The target is a MarR-family DNA-binding transcriptional regulator from Actinomycetes.

Target sequence: MDSIDSIQRELTAFSRRARAIASQIHPGLTLVSYAILDHLRDVGGCRGTDLASHFLLDKSTVSRQVATLEKLGLVERSPDPEDQRGQIIHPSEVGAELLRKAGEQRRQAFLSRLAHWSDEDVAVFADLLERYNAEPR

Starting minibinder: SDTEELLQSKNEEFESLKEELMEKLAGYSEETKEDFENFFFIQKQQFIKYYRSVVKNYSDFDEIKKKATSAAEFYLRQIRIFHDSLIKEEDQ

Predicted structure:
């Protein structure tokens, strides 16, 4: 019983620390807008309707998040080569650099927190996390 | 298609739970609400990724439905557990 309560408290603490790190990277980004930017890098750009379908978000939510990213200079639009009326949203150079920095900072945060752990304990932690996240497979 | 309809049905389950749990957070801090919404988003995206992998790797719809139902139940449970831990923490 106490172990389940402890896991719940630690998951809450983990989530709060992860959010704090993200907002230090760029205070204007939400988790959703960051996820959109990250996806745009992965696919090399796409239409807003593609984002709505990918994330299962309302088109209005996607529109607001893309507008925020545009205001921050993190994404750009270009003409869709397959549809003259359409536009492809893609990361700007600034947006791509922000993603690189965010990844580096996330890696450093993990290294810092685990710096005093034995290699064995790190391996056990990684294995337990993989098992936890594999349900359901 | 059947797989698109199944995904939409599961999405409705996630959104219904979000609405229910956000109502319970109405009197809580903006930080607590944001923490919940962020966790919810992550869990739903992990389900969607898993679902798309299942559809790619399996052709039997009954098998896809079984795996999707089991996966949705898992992530929805994680969302409830996290929500309850947020309430317990702020109520201290």
């Amino acid at each position: 019983m106490d172990s389940i309560d402890s896991i719940q408290r630690e998951l809450t603490a983990f989530s709060r620390r992860a959010r704090a790190i993200a907002s230090q990277i760029h205070p204007g980004l939400t988790l959703v807008s960051y996820a959109i930017l990250d996806h745009l890098r992965d696919v090399g750009g796409c239409r807003g309707t593609d984002l709505a379908s990918h994330f299962l978000l309302d088109k209005s939510t996607v529109s607001r998040q893309v507008a925020t990213l545009e205001k921050l200079g993190l994404v750009e639009r270009s003409p869709d080569p397959e549809d003259q009326r359409g536009q492809i949203i893609h990361p700007s150079e600034v947006g791509a650099e922000l993603l690189r920095k965010a990844g580096e900072q996330r890696r450093q945060a993990f290294l810092s927190r685990l710096a005093h752990w034995s290699d064995e304990d790190v391996a056990v932690f990684a294995d337990l996390l993989e098992r936890y996240n594999a349900e359901p497979r | 298609s059947d797989t698109e309809e199944l995904l939409q049905s599961k999405n409705e389950e996630f959104e219904s739970l979000k609405e229910e749990l956000m109502e319970k957070l109405a009197g809580y801090s903006e930080e607590t609400k944001e923490d919940f919404e962020n966790f919810f988003f992550i869990q739903k995206q992990q389900f969607i990724k898993y679902y798309r992998s299942v559809v790619k790797n399996y052709s039997d719809f009954d098998e896809i439905k079984k795996k999707a139902t089991s996966a949705a139940e898992f992530y929805l449970r994680q969302i409830r557990i996290f929500h309850d831990s947020l309430i317990k923490e702020e109520d201290q």

All structures and binding outcomes here are computed estimates, with no experiment behind them.

Problem: How does K44Q, in the binder's second helix, compare with the starting design?

Solution: Predicted affinity is essentially unchanged, so the start remains the working design. Binder Lys44 hydrogen-bonds to the backbone of target Leu56, while Gln44 has no lasting contact. That bond may be dispensable, or offset by new contacts between binder Tyr50 and target Glu135.

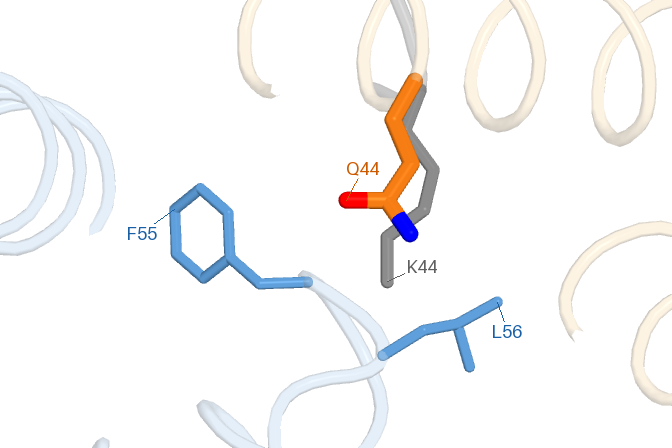
K44Q beside target Phe55 and Leu56, with the old side chain gray, the new one orange and target residues blue. In every panel, a dashed line is a polar contact in that particular model; the discussion ignores those that don't recur across predictions.

Problem: What does S85N do in the third helix?

Solution: The variant performs about the same in silico and is set aside. Serine and asparagine both merely graze target Thr12, which probably leaves little to gain or lose.

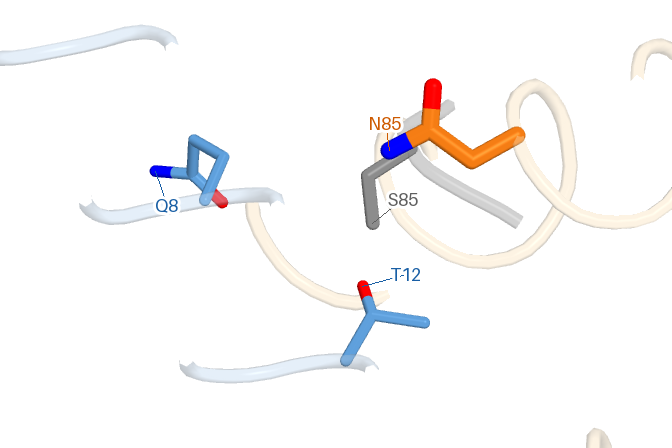
S85N with target Gln8 and Thr12.

Problem: How does Q45I, in the second helix, fare?

Solution: Predicted affinity is lower, so the binder keeps Gln45. Glutamine both rests against target Phe55 and hydrogen-bonds to its backbone. Isoleucine preserves the packing, but its side chain cannot form that bond, which likely explains the loss.

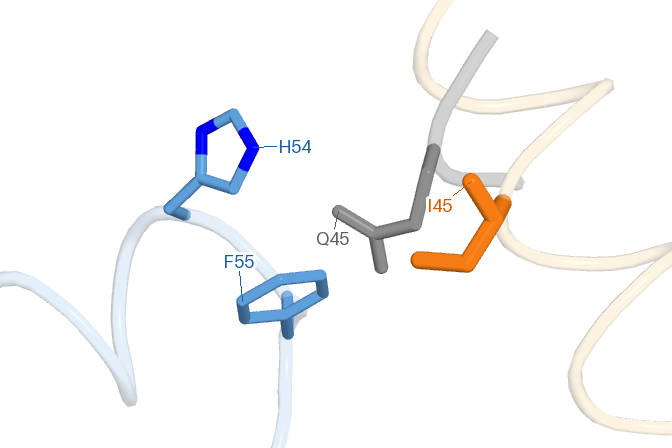
Q45I with target His54 and Phe55.

Problem: What follows from F74L in the third helix?

Solution: Expected binding stays level, and the change is dropped. Binder Leu74 lies against target Pro136, where Phe74 has no consistent contact. An added contact does not always bring a predicted benefit.

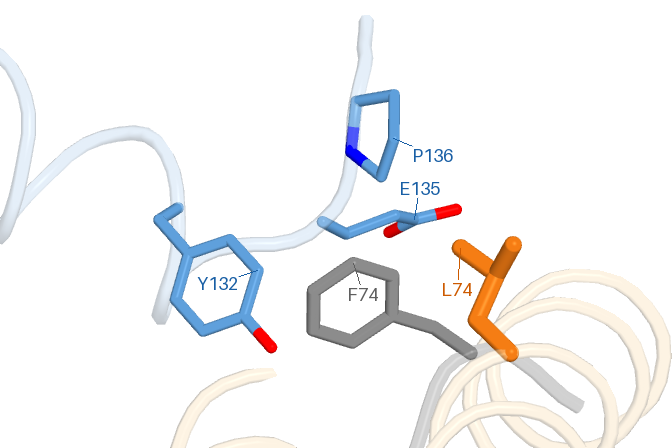
F74L with target Tyr132, Glu135 and Pro136.

Problem: I48T places threonine in the second helix. What is the effect?

Solution: This variant is expected to be a much weaker binder and is discarded. Binder Ile48 packs against target Leu56, whereas the threonine variant cannot be reliably placed on the target. A smaller, more polar side chain probably covers that leucine poorly.

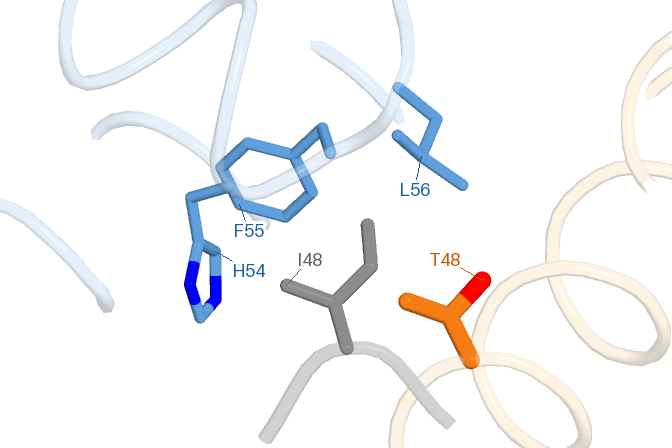
I48T with target His54, Phe55 and Leu56.

Problem: How do N38L, F41W and K44L work together in the second helix?

Solution: They underperform severely in silico, and none is kept. Binder Asn38 meets target Leu31, binder Lys44 bonds to the target Leu56 backbone, and binder Phe41 nestles among target Leu31, Val32, Ala35 and Phe55. The variant has no dependable binding arrangement. Tryptophan may overfill that hydrophobic patch, but the changes cannot be judged separately.

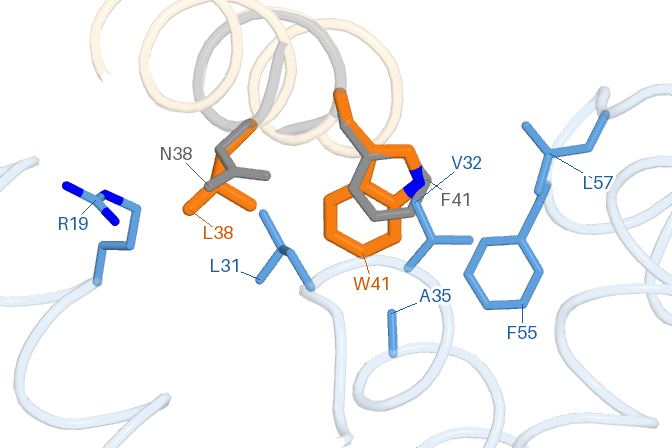
F41W and N38L laid onto the earlier design's pose, with target Arg19, Leu31, Val32, Ala35, Phe55 and Leu57.

Problem: What happens with L7Y in the first helix?

Solution: Predicted affinity is far lower, so the binder retains Leu7. This leucine sits against target Leu56, and with tyrosine the binder's placement becomes uncertain. The larger ring and its hydroxyl may fit this nonpolar contact badly.

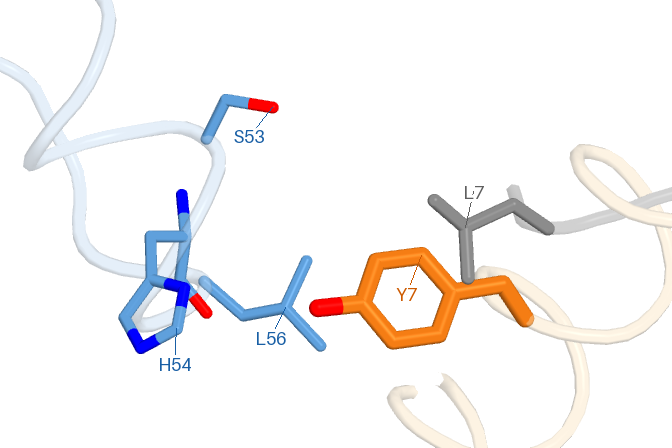
L7Y with target Ser53, His54 and Leu56.

Problem: E30S and E31D in the second helix accompany S70E in the third. What results?

Solution: The variant outperforms the start in silico and becomes the working design. Binder Asp31 forms a salt bridge with target Arg19 that Glu31 lacks, while positions 30 and 70 have no regular contact before or after. The shorter acid may position its charge better, though no variant isolates that change.

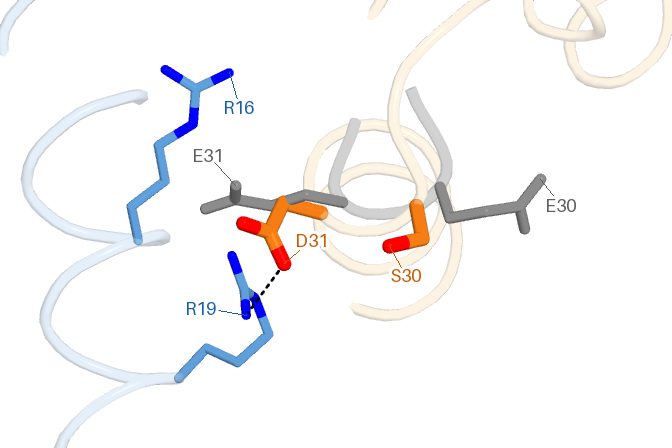
E31D and E30S with target Arg16 and Arg19.

Problem: What does E89W, late in the third helix, do to this working design?

Solution: A stronger binder is expected, and the change is carried forward. Binder Glu89, initially salt-bridged to target Arg16, only brushes it in the working design. Trp89 packs against target Thr12 and Arg16, suggesting that a broad ring uses this surface better than a loosely engaged charge. Binder Asp35 also gains packing against that arginine.

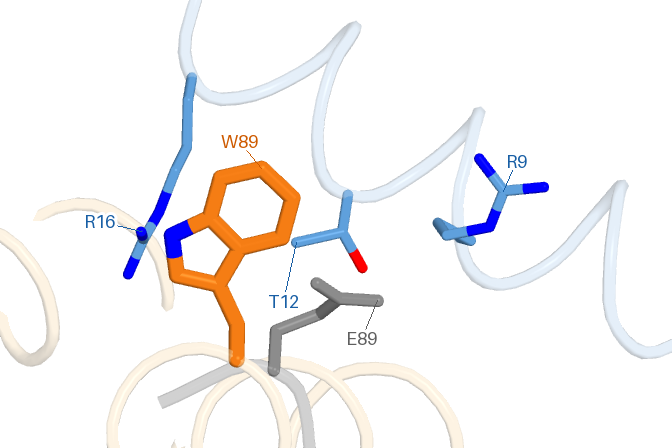
E89W with target Arg9, Thr12 and Arg16.

Problem: How does the design respond to E34G in the second helix?

Solution: Its predicted affinity is much lower, and the change is rejected. Binder Glu34 lies along target Arg19 and forms a salt bridge with it, while glycine does neither. Glycine's flexibility may also destabilize the helix.

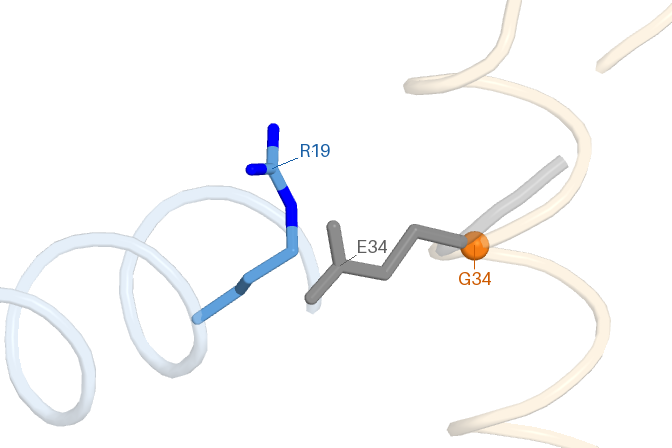
E34G with target Arg19.

Problem: What comes of combining second-helix I48W with third-helix Y75Q and R77V?

Solution: The variant roughly ties with the working design in silico and is not adopted. Binder Trp48 still covers target Leu56, reaches target Phe55 and hydrogen-bonds to the target His54 backbone. Binder Gln75 only skims target Pro136, where Tyr75 packs, and position 77 remains unengaged.

Elsewhere, binder Asp35 and Ser85 gain packing, but binder Glu34 loses its salt bridge and binder Arg52 loses some of its hold on target Ser53 and His54. The gains and losses may cancel.

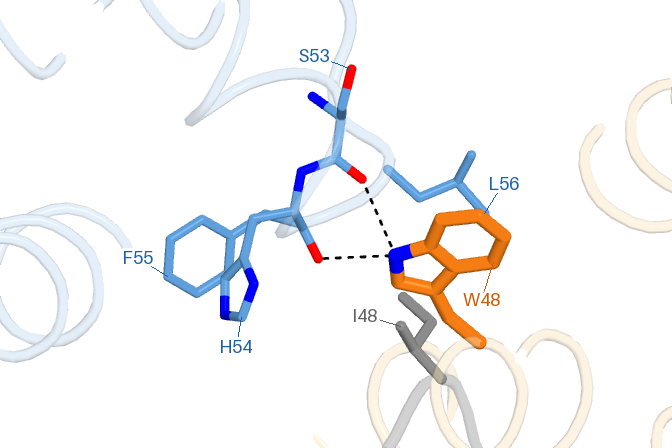
I48W with target Ser53, His54, Phe55 and Leu56.

Problem: Q46L in the second helix joins Y75M and S85Q in the third. How do they fare?

Solution: Much weaker binding is predicted, so all are dropped. The binder shifts, losing Tyr75's packing against target Pro136, Ser85's light contact with target Gln8 and Thr12, and Asp31's packing against target Arg19. Previously unengaged, binder position 46 now just reaches target Asn133. No single change can be blamed.

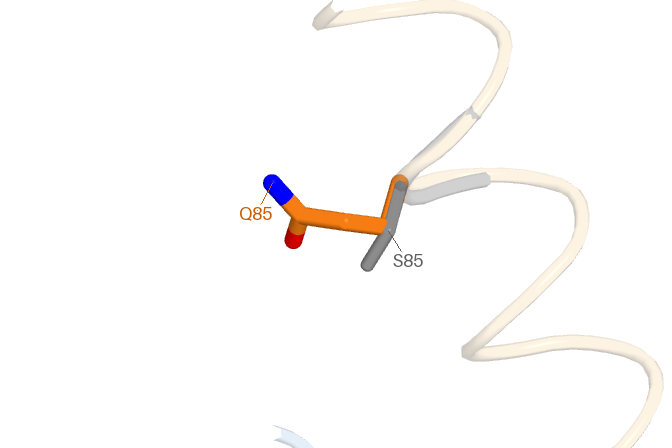
S85Q with the old binder laid onto the new pose and no target residue near enough to draw.

Problem: What is the effect of D35T in the second helix?

Solution: It underperforms in silico and is left out. Binder Asp35 packs against target Arg16 and forms salt bridges with both it and Arg19, whereas neutral Thr35 scarcely reaches Arg16. A new bridge from binder Glu90 to target Arg16 apparently fails to compensate.

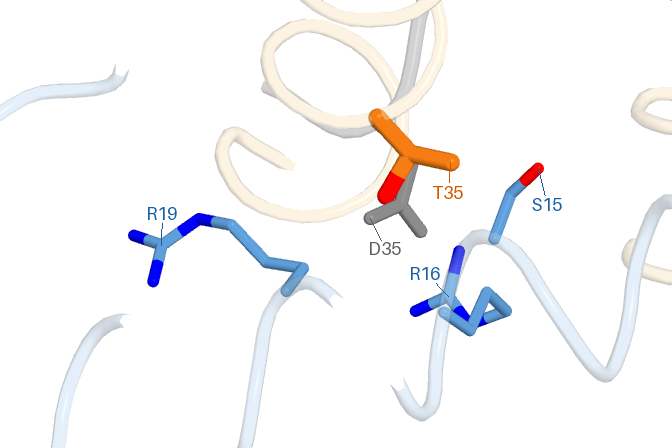
D35T with target Ser15, Arg16 and Arg19.

Problem: How does a variant with second-helix N38K and R52V plus third-helix F74H compare?

Solution: Far lower predicted affinity rules it out. In the working design, binder Asn38 and Phe74 rest against target Leu31 and Pro136, respectively. Binder Arg52 hydrogen-bonds to the backbones of target Ser53 and His54 and to the histidine's side chain. Valine cannot supply those bonds, but with simultaneous changes and no trustworthy model of the complex, the cause stays open.

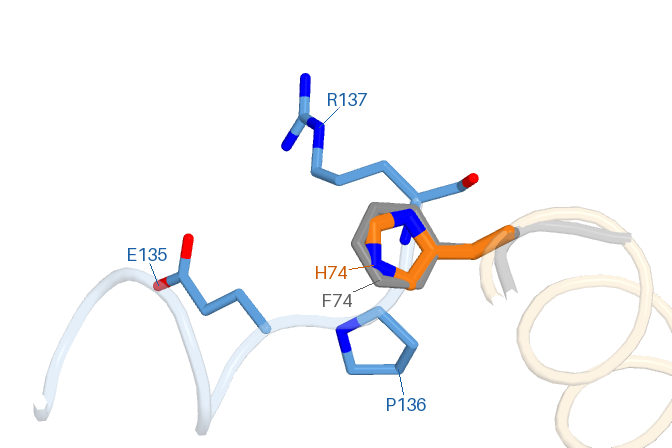
F74H laid onto the earlier design's pose, with target Glu135, Pro136 and Arg137.

Problem: What happens when second-helix D31L and I42L accompany third-helix Y75F?

Solution: The variant underperforms by a wide margin in silico and is discarded. Binder Asp31 holds target Arg19 through a salt bridge, a backbone hydrogen bond and packing, while Leu31 hardly meets it. Binder Glu34 loses its bridge too. Binder Leu42 preserves packing against target Leu31, but binder Phe75 loses the contact with target Pro136. Lost charge pairing plausibly contributes, though it is not isolated.

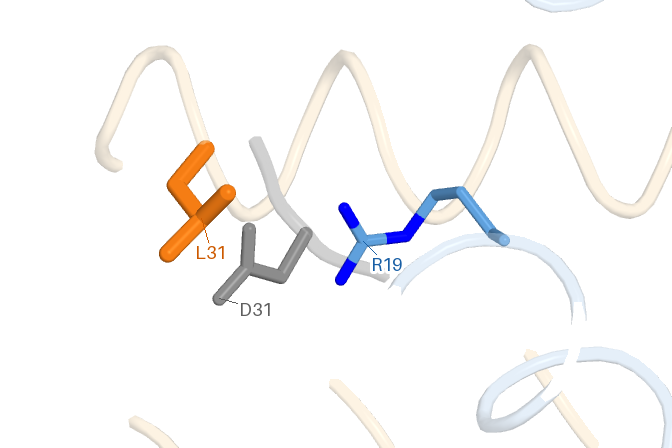
D31L with target Arg19.

Problem: What does R77W do in the third helix?

Solution: Predicted affinity is higher, and the change enters the working design. Neither Arg77 nor Trp77 of the binder makes a persistent target contact, so the contacts do not explain this gain.

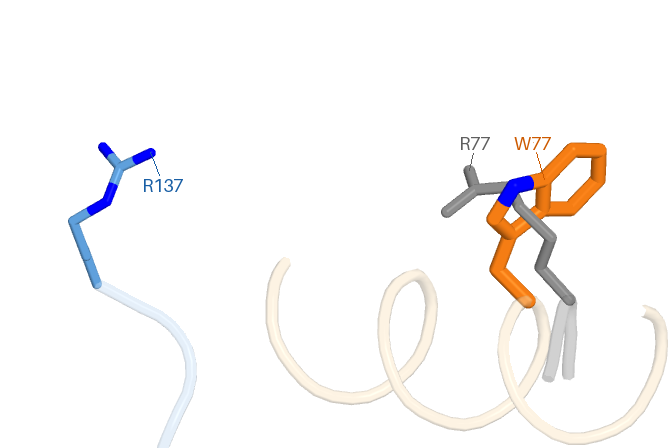
R77W with target Arg137.

Problem: T3P, T32S and K88E alter the first, second and third helices, respectively. What is the outcome?

Solution: Expected binding is about the same, and the working design stands. Binder position 3 makes no steady contact with either residue, and position 32 grazes target Arg16 either way. Binder Glu88 gains only a faint contact with target Gln8. These positions seem peripheral.

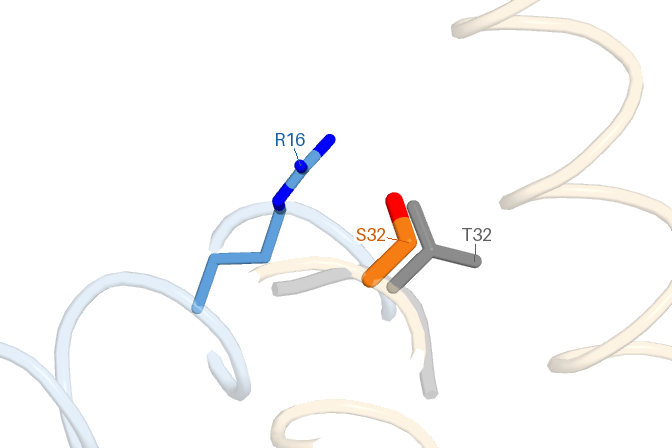
T32S with target Arg16.

The best design overall carries E30S, E31D, S70E, R77W and E89W. It is expected to be a much stronger binder than the start, and its interface is modeled with confidence.

Final sequence: SDTEELLQSKNEEFESLKEELMEKLAGYSSDTKEDFENFFFIQKQQFIKYYRSVVKNYSDFDEIKKKATEAAEFYLWQIRIFHDSLIKWEDQ

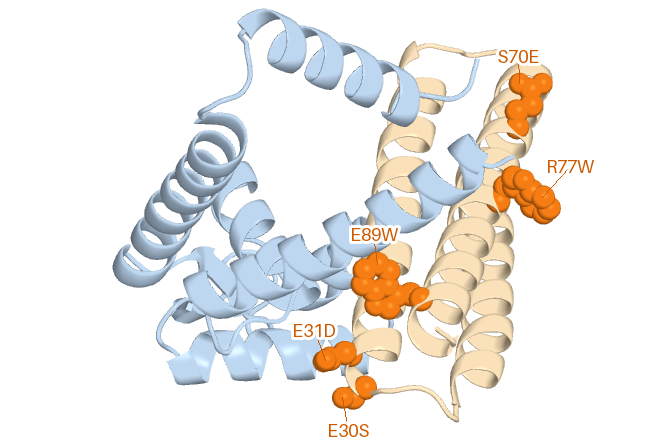
The final complex, with the target pale blue, the binder pale orange and side chains that differ from the start as orange spheres.

The predictions favor a closely fitted hydrophobic center. Binder Phe41 occupies the patch formed by target Leu31, Val32, Ala35, Phe55 and Leu57, with binder Asn38 and Ile42 alongside. Binder Leu7 and Ile48 cover target Leu56. Nearby, the target backbone from Ser53 to Phe55 appears to suit hydrogen-bonding side chains, supplied by binder Gln45 and Arg52, although only the glutamine is tested alone.

Opposite target Arg16 and Arg19, the models favor acids at binder positions 31, 34 and 35. They also favor tryptophan at binder position 89, which lies against target Thr12 and Ala13 in the final complex, and at position 77, for unclear reasons. Binder Phe74 and Tyr75 extend the interface to target Pro136.

The predictions argue against tyrosine at binder position 7, threonine at 48, losing the hydrogen bond at 45 and removing the acids at 34 or 35. Combined changes involving positions 31, 38, 41 or 52 also fare poorly in silico, as does the combination of Q46L, Y75M and S85Q, though their individual costs remain unknown.